Q: The target is a RelE/ParE family toxin from a type II toxin-antitoxin system in Bacteroidota.

Its sequence: MDYIIEFADKAQFELFDGWSWYEMQQTGLGNRFEDEVYKKIEQVRKNPLFYMVVGKHRQANTEVFPYVIVFRIEKKRNVIWIASIFHTSRHPKRKNR

The starting minibinder, 88 residues long: GPDLSKMSIAELVQLLLEETSDPDFRARLDQMRDLAGRYDAAKAAGDEEAMDDLDDQQFYVLHIIRKFAKKYGLEELFLALFRAMANQ

Predicted starting complex, target first:
Amino acid sequence: MDYIIEFADKAQFELFDGWSWYEMQQTGLGNRFEDEVYKKIEQVRKNPLFYMVVGKHRQANTEVFPYVIVFRIEKKRNVIWIASIFHTSRHPKRKNR
Amino acid sequence: GPDLSKMSIAELVQLLLEETSDPDFRARLDQMRDLAGRYDAAKAAGDEEAMDDLDDQQFYVLHIIRKFAKKYGLEELFLALFRAMANQ
């Protein structure tokens, strides 16, 4: 019923990369981005089957920031595994952050 | 206190080292200090490829340092470190 959220190492770094990009634009904006990602993850935790299947995973879009949360349900472990958090159309270089 | 916005990566790492006895956190801070020194050497040598590679390594270590900084309530020092890295 209540799934536990776990993050792939890749997803943890992608979340930090997104935070850093927005924080470089404006102090505090990275935190707003993270808050929205965590808010969407909580919605996913409550109703994971609501989200569209894409290959072996499911995808949920953040509402304000153009990001996709890629996850899967591991029922035997009662876990929602967050595999990736990526920008829908941006290819940011770190030097251009 | 000192003006954090004017401190180098090495100085900010030293301030963070003074705030923790956690050996795992200290190891990552030592790693950041080493990478920053190697970046400075690459810059003095005009080695752009090494600078880019070292910057990528620093950025990866930085996300780990952030997790520790949040755990220990050191976010102000972390943000200063992040800013120093962004400006190098």

Where do they meet?

A: The binder's third and fourth helices cover a helical surface built around the target's Phe13, Phe16, Trp19 and Met24. Nearby, the target offers acidic Asp17, Glu23 and Glu34, and a basic loop bearing Arg94, Lys95 and Arg97. All structures here are modeled, and every binding outcome is predicted from them, not measured.

Q: With that binder as the baseline, what comes of phenylalanine in place of Leu62 and leucine in place of Lys70?

A: Predicted binding is far weaker. In the baseline, Leu62 rests against target Phe16 and Lys70 grazes target Glu34. The mutant cannot be placed reliably, so crowding by the larger ring and loss of a useful charge are only possibilities.

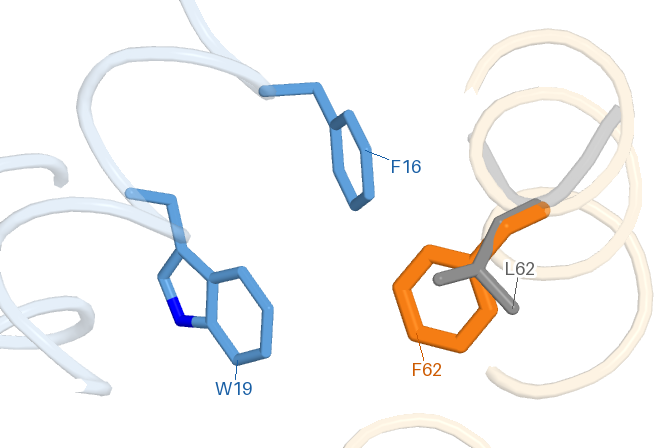
Phenylalanine (new, orange) in place of Leu62 (old, gray), overlaid on the earlier pose, with target Phe16 and Trp19 in blue. Dashes in these pictures mark polar contacts in a single prediction; only those that persist from model to model count as bonds in the text.

Q: What about arginine in place of Phe59?

A: Computed binding is about level, so the baseline stays. The ring, on helix 3, lies against target Phe13, Phe16, Asp17, Ser20 and Arg94. Arginine keeps Phe13 and forms a salt bridge with Asp17, while binder Asp56 loses its bridge to Arg94. The new charge pair may offset the losses.

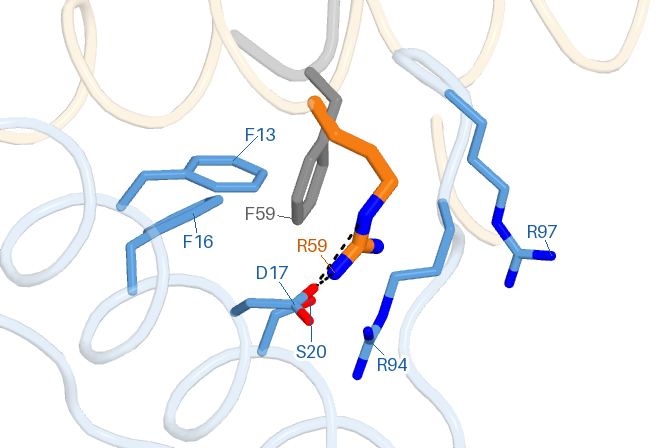
Arginine in place of Phe59, with target Phe13, Phe16, Asp17 and Arg94.

Q: And threonine in place of Phe82?

A: That is predicted to weaken binding. From helix 4, Phe82 spans target Trp19, Ser20, Glu23 and Met24, whereas threonine reaches only Met24. Binder Asp56 and Phe59 also lose touch with target Arg94. A small polar side chain probably covers too little of this surface.

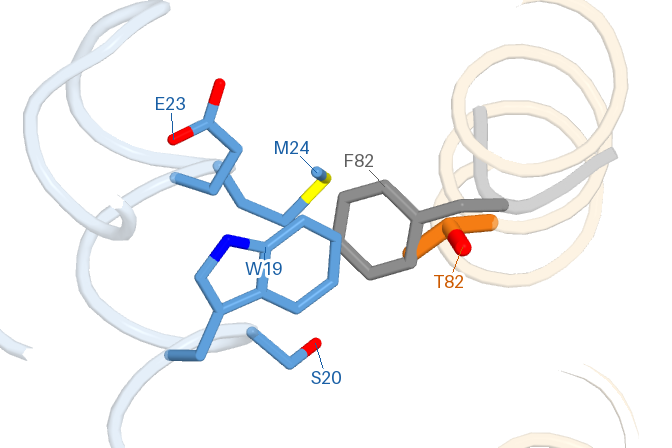
Threonine in place of Phe82, with target Trp19, Ser20, Glu23 and Met24.

Q: How does glycine in place of Phe59 fare, with leucine in place of Ala86?

A: The mutant ranks lower. Glycine hardly reaches target Phe13 and Phe16, while leucine meets target Met24 as alanine does. Among other shifts, binder Tyr60 leaves Phe13 and binder Phe82 leaves Met24. Glycine strips away packing and may loosen the helix, but neither mutation is tested alone.

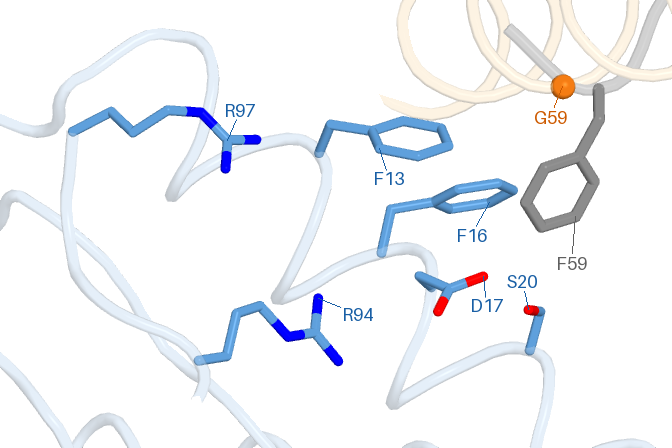
Glycine in place of Phe59, with target Phe13, Phe16, Asp17 and Ser20.

Q: What about asparagine in place of Leu12 and tyrosine in place of Met85?

A: Computed binding goes up, and both mutations enter the baseline. Position 12, on helix 1, has no lasting target contact either way. Met85 on helix 4 has none either, but tyrosine brushes target Met24 and Arg94. Binder His63 now meets target Gln12, and target Glu23 gains packing from binder Leu79 and a salt bridge from binder Arg83. The interface may settle more closely, though neither mutation can take sole credit.

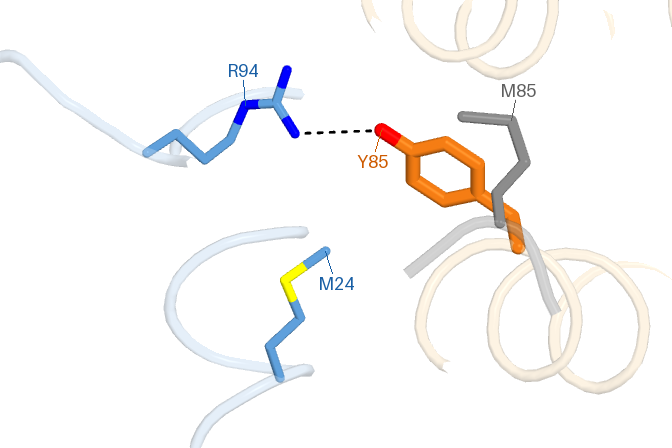
Tyrosine in place of Met85, with target Met24 and Arg94.

Q: And tryptophan in place of Tyr39, with leucine in place of Arg66?

A: The predicted effect is strongly negative. Tyr39, on helix 2, has no stable target contact in this baseline, but Arg66 lies along target Phe16 and Trp19 and pairs with target Glu34. Leucine cannot supply that combination of reach and charge. This is a plausible cause, although the mutant has no dependable pose and tryptophan may contribute.

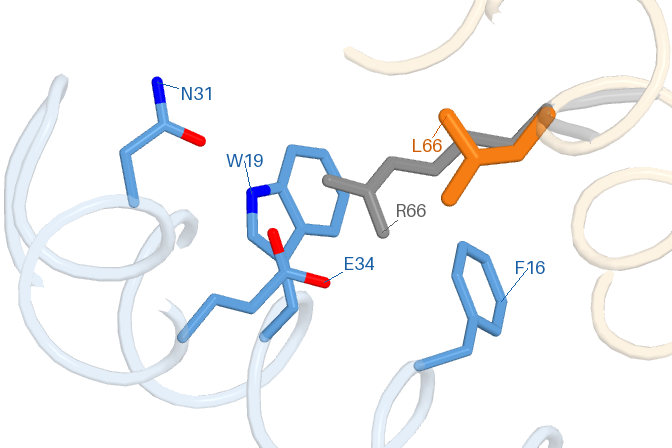
Leucine in place of Arg66, overlaid on the earlier pose, with target Phe16, Trp19 and Glu34.

Q: What does phenylalanine in place of His63 do?

A: It is predicted to strengthen binding, and it joins the baseline. Both rings sit on helix 3 against target Gln12, Phe13 and Phe16, and binder Leu62 actually loses its contact with Phe16. Since the partners are the same, the likely explanation is that a less polar ring suits this aromatic patch better.

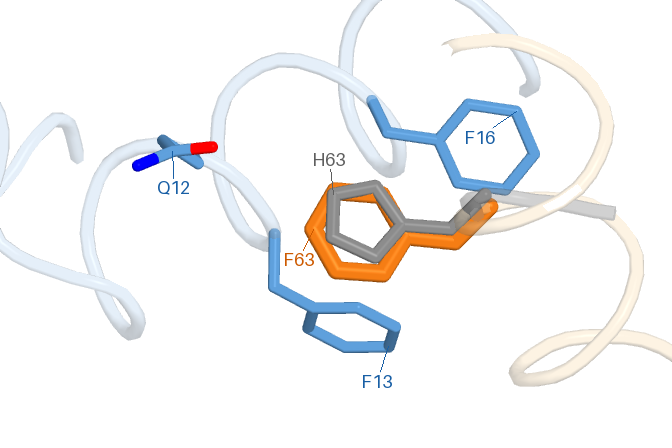
Phenylalanine in place of His63, with target Gln12, Phe13 and Phe16.

Q: How about lysine in place of Phe59?

A: Predicted binding hardly changes, and phenylalanine stays. Like arginine, lysine keeps target Phe13 and trades broader packing for a salt bridge to target Asp17. It also puts a positive charge near target Arg97, which loses the hydrogen bond from binder Tyr39 and the bridge from binder Asp52 that this baseline has. Binder Asp56 lets go of target Arg94 too. Again, the new pair may compensate.

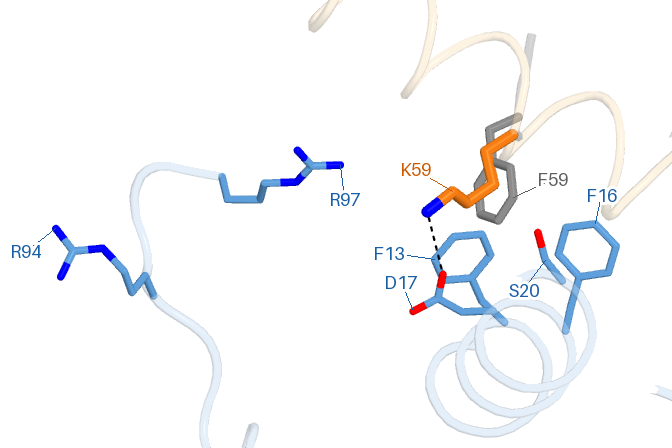
Lysine in place of Phe59, with target Phe13, Asp17 and Arg97.

Q: And leucine in place of Phe59?

A: It ranks about the same and is not adopted. Leucine holds target Phe13 and Phe16, and binder Leu62 returns to Phe16, while polar links to target Thr27, Arg94 and Arg97 drop away. A smaller hydrophobic side chain appears to be enough here.

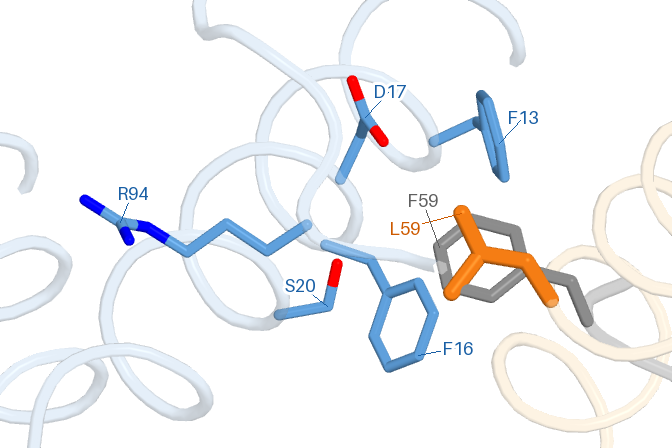
Leucine in place of Phe59, with target Phe13, Phe16, Asp17 and Arg94.

Q: What comes of alanine in place of Asp55 and histidine in place of Phe63?

A: Computed binding goes down. Alanine gives up the salt bridge to target Arg97, and binder Tyr39, Asp52 and Asp56 lose their links to the same loop. Histidine still touches target Gln12, Phe13 and Phe16, but it reverses a favorable mutation. That alone could explain the drop, so alanine's share is uncertain.

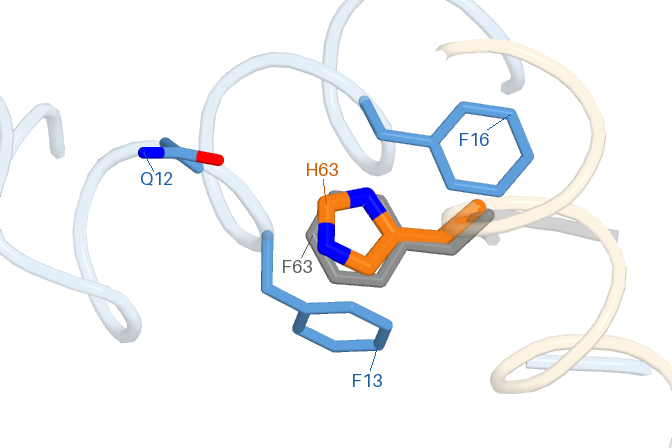
Histidine in place of Phe63, with target Gln12, Phe13 and Phe16.

Q: What about glutamine in place of Arg38?

A: The predicted effect is neutral, leaving the baseline as it is. Neither side chain at this helix 2 position keeps contact with the target, which probably explains why removing the charge matters so little.

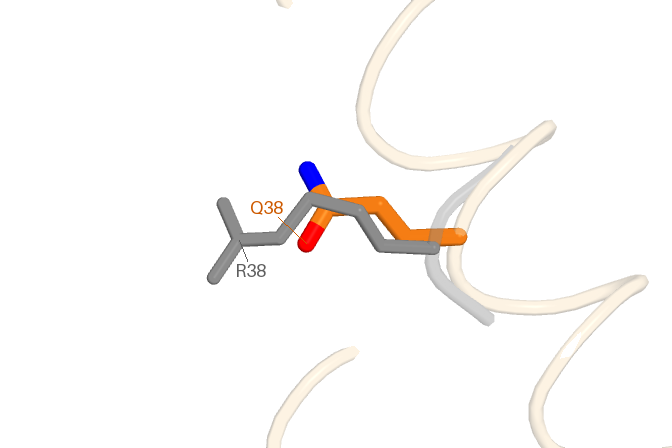
Glutamine in place of Arg38, with no target residue near enough to show.

Q: And histidine in place of Asp52, with threonine in place of Lys67?

A: Computed binding holds steady, and neither is kept. Target Arg97 loses its salt bridge with Asp52 and its hydrogen bond with binder Tyr39. Threonine gives up only a glancing contact with target Gln12. These polar contacts, near opposite ends of helix 3, seem dispensable.

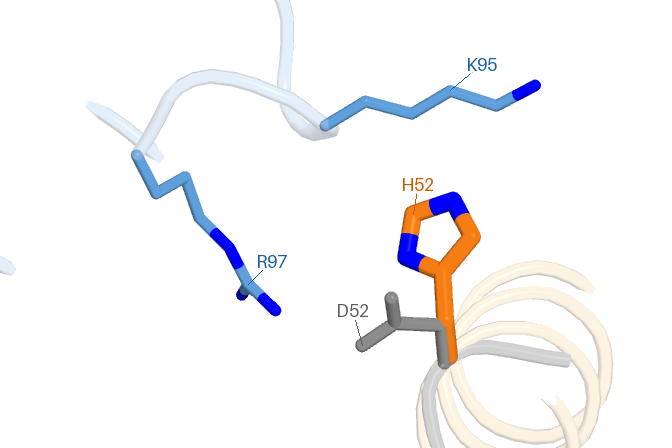
Histidine in place of Asp52, with target Lys95 and Arg97.

Q: How do tyrosine in place of Arg66 and alanine in place of Phe82 fare?

A: This mutant ranks far lower. No trustworthy pose emerges, so its contacts are unknown. Both original residues touch target Trp19; tyrosine cannot replace the salt bridge to target Glu34, and alanine offers little of the ring's surface. The result fits the earlier losses involving these positions, without separating their effects.

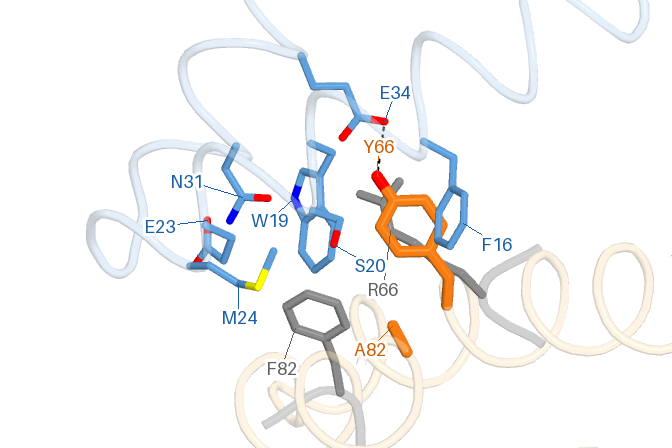
Tyrosine in place of Arg66 and alanine in place of Phe82, with target Phe16, Trp19, Met24 and Glu34.

Q: What about histidine in place of Phe63 with methionine in place of Phe78?

A: Predicted binding is much weaker. Histidine keeps the same target partners, but methionine loses the contact that Phe78, on helix 4, makes with target Trp19. Binder Phe82 also slips off target Glu23. The fall is steeper than for the other mutant restoring histidine, suggesting that ring packing at position 78 matters as well.

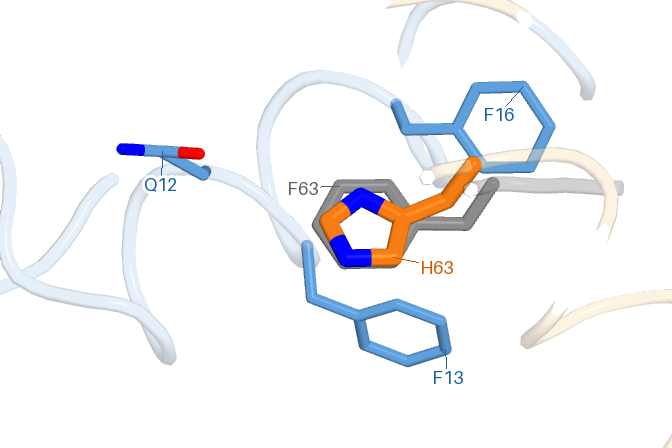
Histidine in place of Phe63, beside target Gln12, Phe13 and Phe16.

Q: And alanine in place of Glu49, with glutamate in place of Asp55?

A: There is little predicted change, so the baseline stands. Position 49 has no persistent target contact in either form. Glutamate at 55 keeps the charge but loses the bridge to target Arg97, merely skimming target Lys95. Binder Tyr39 and Asp52 also release Arg97. Exposed charge pairs compete with water, which may make them cheap to lose.

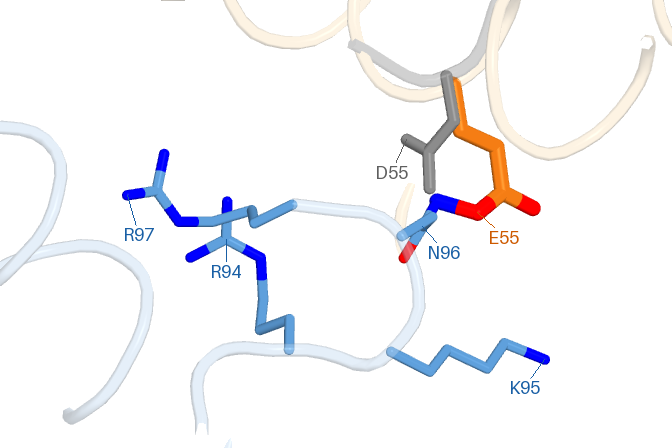
Glutamate in place of Asp55, with target Arg94, Lys95 and Arg97.

Q: What comes of glutamate in place of Asp52 and tyrosine in place of Phe63?

A: The mutant ranks alongside the baseline without replacing it. Tyrosine covers target Gln12, Phe13 and Phe16 just as phenylalanine does, consistent with a six-membered aromatic ring suiting this patch. Glutamate fails to keep the bridge to target Arg97, and binder Tyr39 loses its hydrogen bond there.

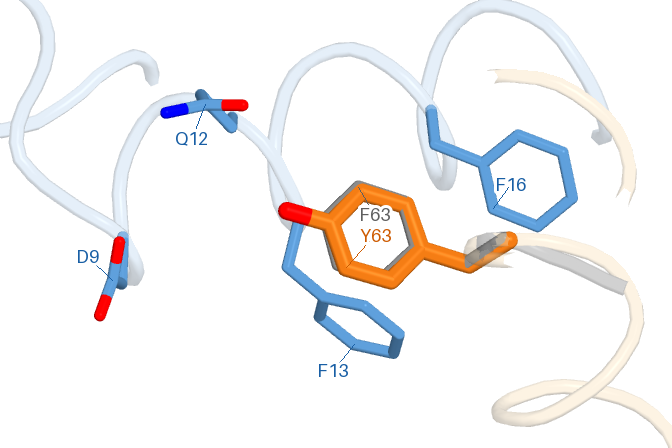
Tyrosine in place of Phe63, with target Asp9, Gln12, Phe13 and Phe16.

Q: How about asparagine in place of Asp52?

A: Computed binding is essentially unchanged, and aspartate stays. The neutral amide loses the salt bridge to target Arg97, and the hydrogen bond from binder Tyr39 goes with it. With no accompanying mutation, this is the clearest sign that those links add little.

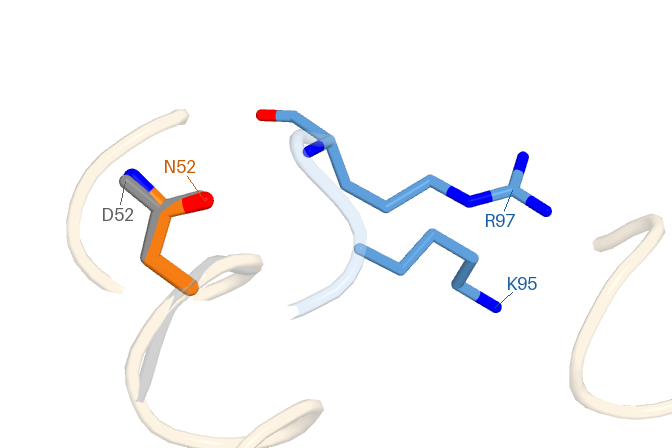
Asparagine in place of Asp52, with target Lys95 and Arg97.

Q: Which design comes out best overall?

A: The one with asparagine in place of Leu12, phenylalanine in place of His63 and tyrosine in place of Met85. Its predicted binding is far stronger than the starting design's. Its interface is modeled with confidence, and in that model binder Tyr85 hydrogen-bonds to target Arg94.

Its sequence: GPDLSKMSIAENVQLLLEETSDPDFRARLDQMRDLAGRYDAAKAAGDEEAMDDLDDQQFYVLFIIRKFAKKYGLEELFLALFRAYANQ

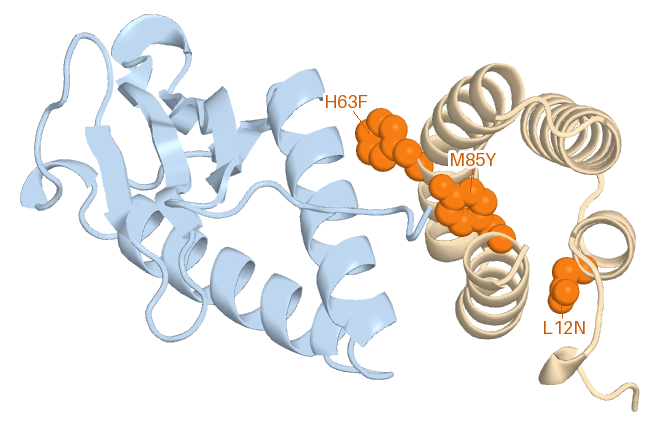
The whole final complex, with the target pale blue, the binder pale orange and the mutated side chains as orange spheres.

Q: So what does this target want from a binder?

A: The predictions favor aromatic packing from helices 3 and 4. That means phenylalanine, or probably tyrosine, at binder position 63 against target Phe13 and Phe16, and a large ring at 82 across target Trp19 and Met24. Paired mutations also support keeping binder Phe78 against Trp19, and binder Arg66, which combines packing with a salt bridge to target Glu34. Binder Asn12 and Tyr85 are favored as a pair.

Binder position 59 is more forgiving, accepting either a hydrophobic side chain or a long positive one that reaches target Asp17. The binder's acids at 52 and 55, facing the basic loop, appear to be secondary. The predictions argue against histidine at 63 and small residues at 82. Less certainly, since the mutations come in pairs, they also discourage glycine at 59, replacing Arg66 or Phe78, and combining phenylalanine at 62 with leucine at 70.